Designing a minibinder against a bacterial YCII-related domain-containing protein

Our target was a bacterial YCII-related domain-containing protein, with this sequence: MRFMMMVIPKGYETATADAAPSAEAVARMMEYNKSLQKAGVLLGLDGLFPPSTGARISYTDDKATVTDGPFAEAKETIGGYWIIQVRSREEAIEWARRAPMSNNEIIEVRQIQGMGDFPADVQKAAEGFEELRKA

The starting minibinder was: SELEEIRREVEEIQKKLEEIAKEMEGAPPEDYERFRRELLSYRRELHELNEIVEEMPETKAVDELIEFIRELIGFIWEQMEKLQ

All the structures and binding effects that follow were predicted by computer, and none was measured.

The first design carried N50P, E54D, E58N and D63A, and was predicted to be a far weaker binder than the starting sequence. No reliable complex emerged. The binder's E58 and D63 had formed salt bridges with the target's R87, and its E54 had hydrogen bonded to the backbone of target M1. Removing two of those charges while putting proline into the second helix could have harmed both interface and fold.

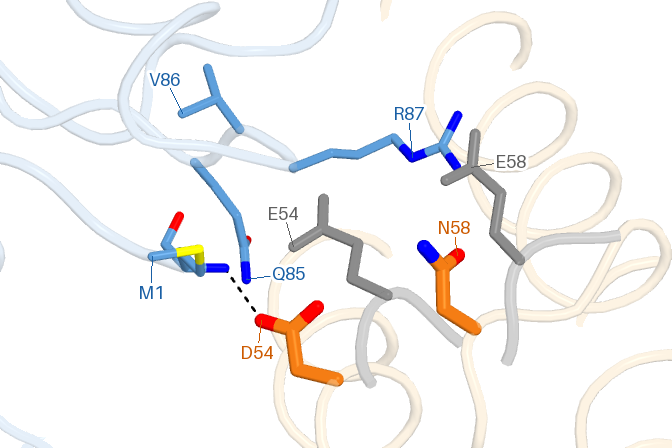
E54D and E58N are shown near target M1, Q85, V86 and R87, with old side chains gray, new ones orange and target residues blue. Here and below, any dashes link polar atoms that lie close in one sampled model; the text goes by what most predictions agree on, which may be fewer bonds.

With R44Q, E54L, E58M and I73P, predicted binding was severely impaired. L54 traded the hydrogen bond to target M1 for packing against Q85, V86 and R87, while M58 still touched R87 but could form no salt bridge. P73 lost contact with target G40. Two other residues of the third helix, I66 and R70, also lost contacts, so I suspect the proline disturbed that helix.

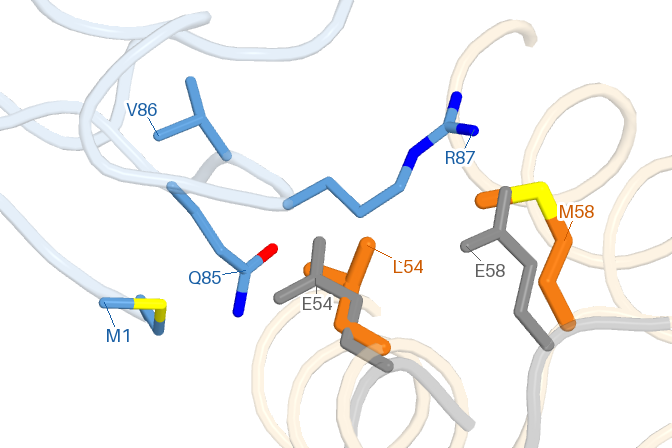
E54L and E58M are shown with target M1, Q85, V86 and R87.

R44Y and E54F together were expected to raise affinity, and this design became the incumbent. Where R44 had only grazed the target's K134, Y44 rested against it. F54 gave up the bond to M1 and lay across target Q85, V86 and R87, while the binder's E51 picked up hydrogen bonds to Q85 and the M1 backbone. Aromatic rings can cover the carbon-rich stems of polar side chains, which may explain the gain, though we could not divide the credit between them.

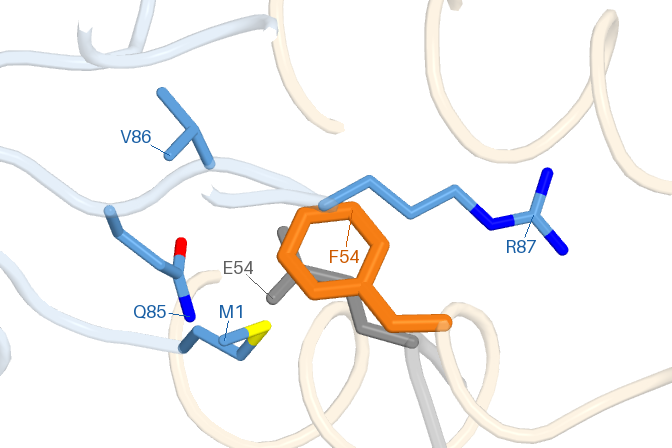
E54F is shown with target M1, Q85, V86 and R87.

As a variant of that incumbent, the design with V10A, D31E, E38M and G74A was a stronger binder in the prediction, and it took over. Binder positions 10, 31 and 38 made no lasting target contact before or after. G74 had only brushed target Q37, K38 and G40, whereas A74 settled against K38. Alanine also favors a helix more than glycine does, making it a plausible contributor, but the three other mutations may have helped through the fold.

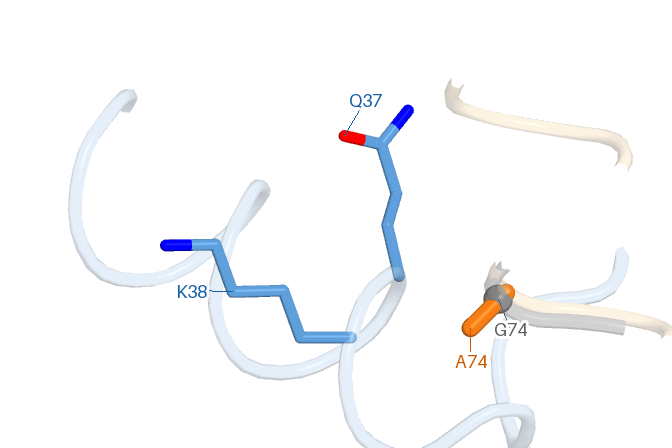
G74A is shown with target Q37 and K38.

The V53S and R70W variant was badly impaired in modelled binding, with no convincing placement on the target. V53 had been at the fringe of target R87, but R70 had lain against G40 and V41 and formed a salt bridge with E91. Tryptophan cannot supply that charge, and serine may have weakened the binder's own packing.

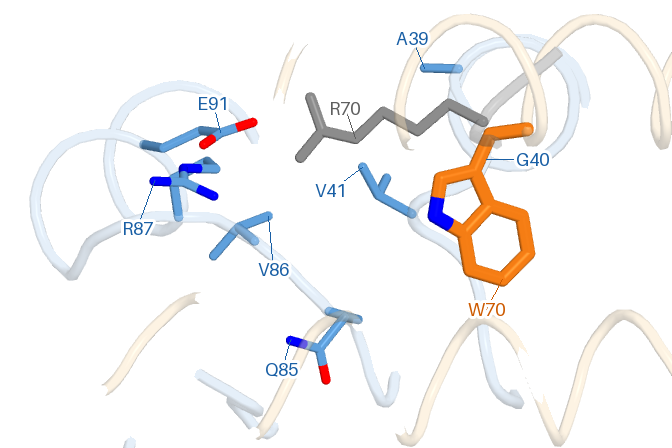
R70W is shown with target A39, G40, V41, Q85, V86, R87 and E91.

H47F, V62P, R70D and I73L were expected to lower affinity sharply. The complex could not be modelled with confidence. H47 had touched target L43 and Q85 and hydrogen bonded to Q85, and phenylalanine has no polar side-chain atoms to offer. Aspartate at 70 would put a negative charge where arginine had paired with target E91. With another proline in the third helix as well, there were several possible causes.

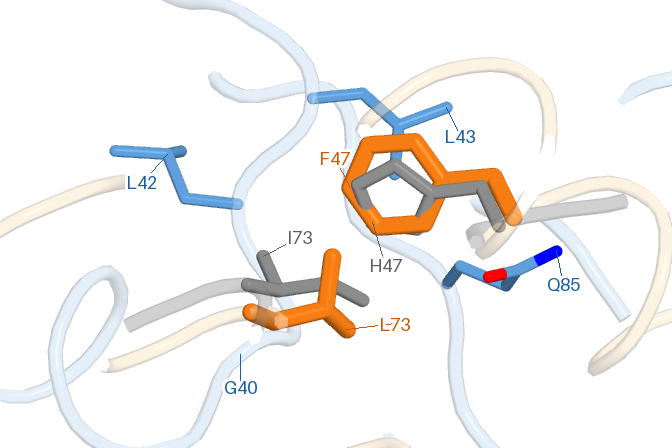
H47F and I73L are shown with target G40, L42, L43 and Q85.

The design with R43N, F54M, I66R and E81V was predicted to bind far more weakly than the incumbent, and yielded no dependable complex. The binder's R43 and E81 had been peripheral, but F54 and I66 had both leaned against target R87. Methionine removed the ring, and arginine at 66 would bring like charges together, which probably suited that site poorly.

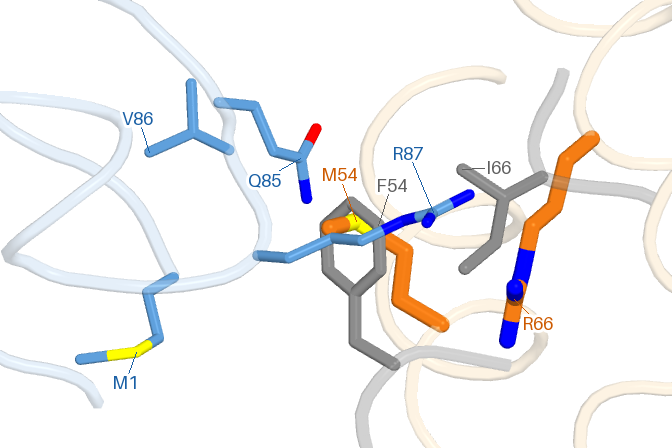
F54M and I66R are shown with target M1, Q85, V86 and R87.

For E58W with W77Q, computed binding was greatly impaired, and the binder's position was uncertain. These mutations took away the acid that paired with target R87 and the large ring that covered target Q37 and L42. Those contacts lay at opposite ends of the interface, and either loss might have mattered.

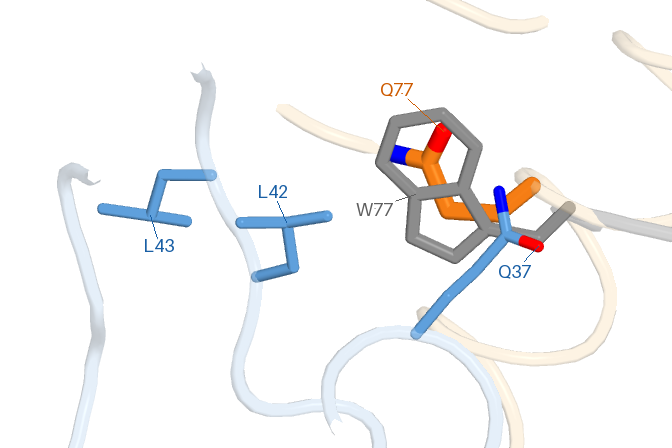
W77Q is shown with target Q37, L42 and L43.

M80L and E81H were expected to leave affinity about intact, so we kept the incumbent. Position 80 stayed clear of the target with either residue. H81 made a hydrogen bond to target Q37, which E81 had scarcely reached. A bond at the edge of an interface competes with water, and that may be why it brought no clear gain.

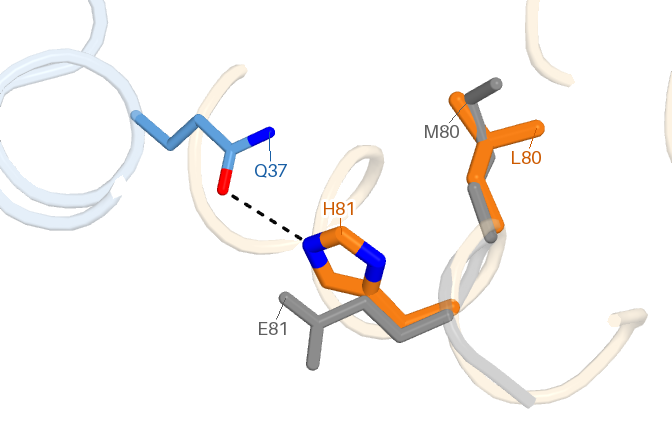
E81H and M80L are shown with target Q37.

The design with H47G and F54N was modelled as a weaker binder. G47 kept the backbone hydrogen bond to target Q85 but lost the side-chain bond and the packing against L43 and Q85. N54 only skimmed the patch that phenylalanine had covered. The binder's Y44 gained contacts with target E130 and R133, and its E51 with M1, but these apparently did not make up for the two missing rings.

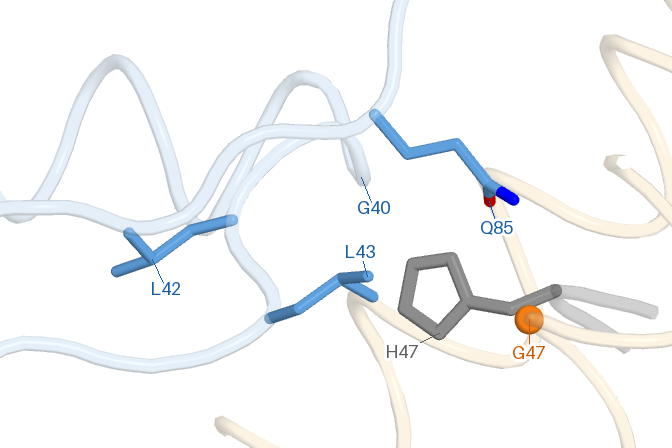
H47G is shown with target G40, L42, L43 and Q85.

With Y44F, E58D, L65V and A74G, predicted binding was impaired. F44 still lay against target K134, D58 preserved the salt bridge to R87, and position 65 remained out of contact. The visible loss was at 74, where glycine no longer nestled against target K38. That fitted a useful role for alanine, although valine at 65 could also have made the helix less stable.

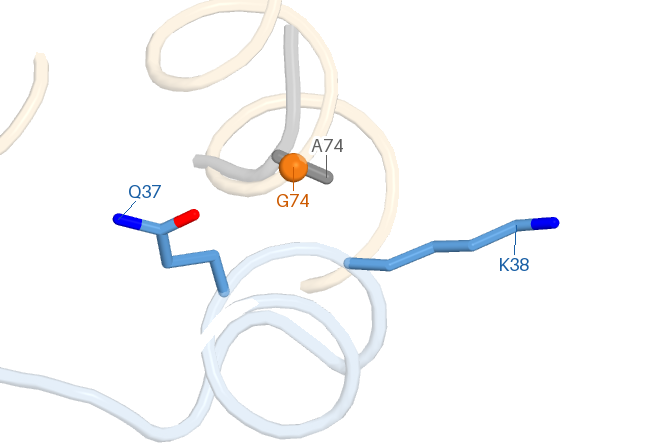
A74G is shown with target Q37 and K38.

R43Y and I73L were expected to lower affinity a great deal. Yet Y43 gained a hydrogen bond to the backbone of target L42, where R43 had merely grazed L43, and L73 sat against target G40 just as isoleucine had. The contacts did not explain this result.

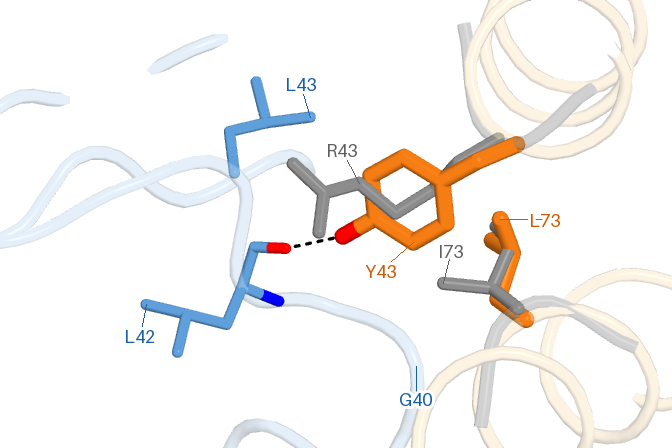
R43Y and I73L are shown with target G40, L42 and L43.

Compared with the incumbent, the E51A and A74G design was a much weaker predicted binder. Alanine at 51 lost the hydrogen bonds to target Q85 and the M1 backbone, retaining only a faint touch on Q85. Glycine at 74 again loosened the contact with target K38. The drop was larger than in the earlier design containing A74G, which suggested that E51 mattered, though the accompanying mutations differed.

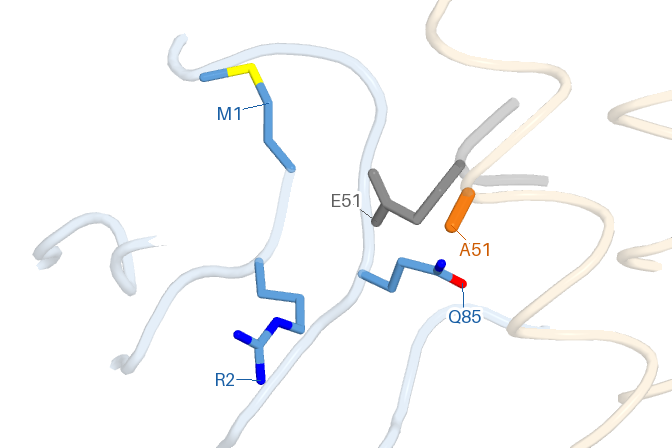
E51A is shown with target M1, R2 and Q85.

The variant with E51T, F54W, R70A and W77Y was heavily impaired in computed binding, and no trustworthy complex was found. Threonine was probably too short for the bonds E51 had made to target M1 and Q85, and alanine could not pair with target E91. Positions 54 and 77 stayed aromatic, but amid those losses we could not tell whether the new rings would fit.

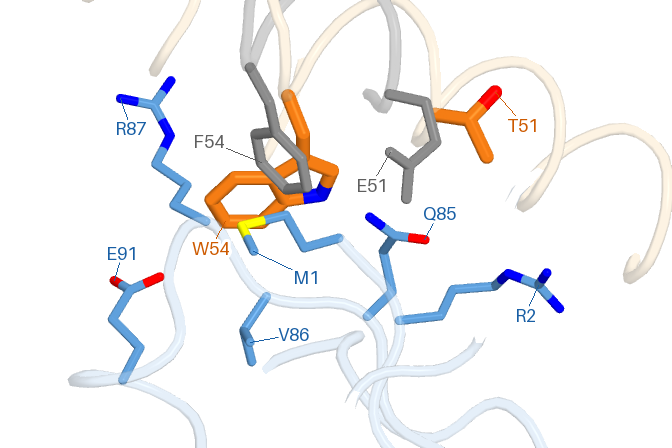
F54W and E51T are shown with target M1, R2, Q85, V86, R87 and E91.

R43K, F54I, R70Y and I73T were expected to reduce affinity. K43 gained a hydrogen bond to the backbone of target L43, and T73 stayed against G40. Y70 still covered target G40 and V41, but exchanged the E91 salt bridge for a bond to the Q85 backbone. I54 packed only against Q85, and the binder's M56, E58 and I66 each lost a contact with R87. New contacts from H47 and E51 to target R2 seemingly did not offset the looser hold on R87.

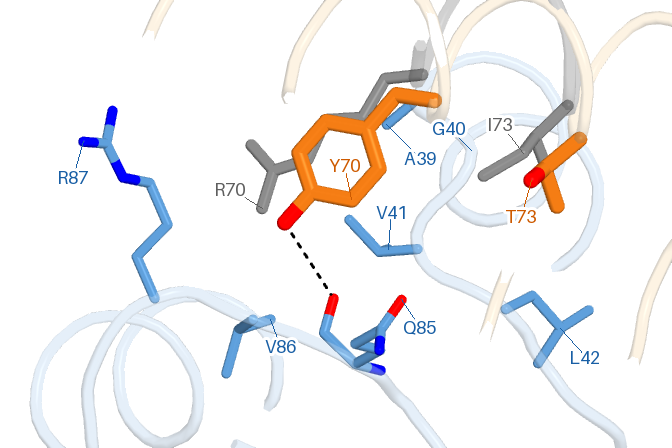
R70Y and I73T are shown with target A39, G40, V41, L42, Q85, V86 and R87.

The design with L49F and N50L was predicted to be about as effective a binder as the incumbent, which stayed in place. Position 49 had no lasting target contact either way. L50 pressed against target Q85, which asparagine had hardly touched, while the binder's R70 lost its contact with V41. These small changes may simply have balanced out.

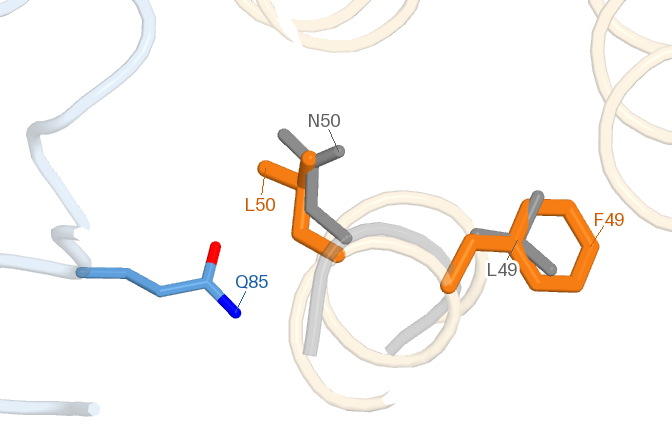
N50L and L49F are shown with target Q85.

For E51K, F54Y, M56A and I66W, modelled binding was severely impaired, and no reliable arrangement emerged. Lysine reversed the charge of the residue that had bonded to target M1 and Q85. The other three positions had all contacted target R87, M56 through its backbone. Larger side chains at 54 and 66 might have crowded that arginine, but this was only a guess.

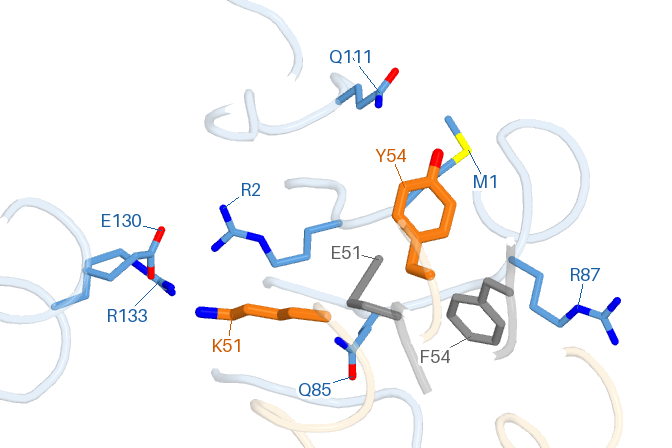
E51K and F54Y are shown with target M1, R2, Q85, R87, Q111, E130 and R133.

E58N, D63E, R70V and A74R were expected to lower affinity steeply. E63 kept a salt bridge to target R87, and R74 lay against K38 and bonded to its backbone. However, N58 offered R87 only a hydrogen bond, and V70 lost the E91 salt bridge and hardly reached the loop around target G40. The binder's M56, I66 and I73 lost contacts too, suggesting that this whole side of the interface had loosened.

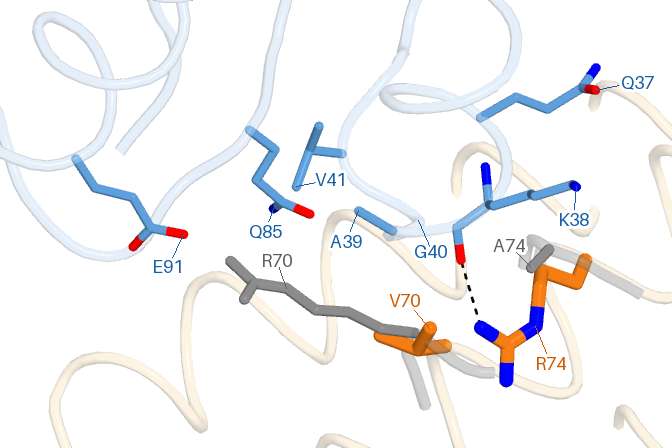
R70V and A74R are shown with target Q37, K38, A39, G40, V41, Q85 and E91.

The best design overall was therefore the fourth, which carried V10A, D31E, E38M, R44Y, E54F and G74A. It was predicted to bind far better than the start, with a confidently modelled interface. Its sequence was: SELEEIRREAEEIQKKLEEIAKEMEGAPPEEYERFRRMLLSYRYELHELNEIVFEMPETKAVDELIEFIRELIAFIWEQMEKLQ

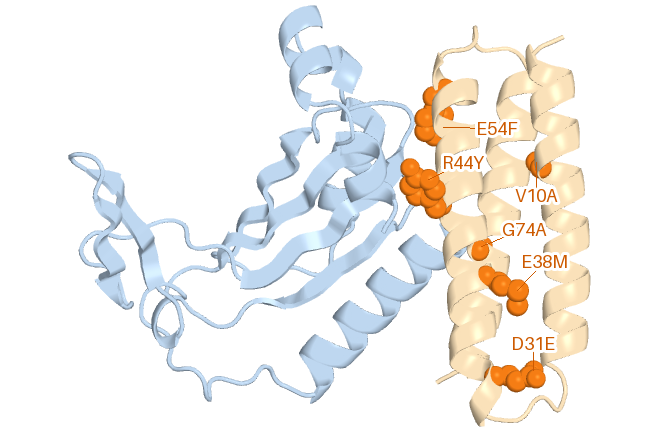
The final complex is shown with the target pale blue, the binder pale orange and the side chains that differ from the start as orange spheres.

So what did this target want? The predictions favored a binder that surrounded target R87, with acids at 58 and 63, isoleucine at 66 and the backbone of 56. They favored phenylalanine at 54 across target Q85, V86 and R87, histidine at 47 against L43 and Q85, and glutamate at 51 reaching Q85 and M1. Along the third helix, they favored arginine at 70 for target E91, isoleucine at 73 over G40, alanine at 74 against K38 and tryptophan at 77 over Q37 and L42. Tyrosine at 44 added contact with target K134.

The predictions went against designs that put proline in a helix, returned glycine to 74, replaced the charges at 51, 58 or 70, or removed the rings at 47, 54 or 77. Mutations always came in groups, so these preferences were inferences about individual positions. Extra contacts at 50 or 81 brought no clear predicted gain, and new hydrogen bonds did not rescue designs that had lost the central contacts.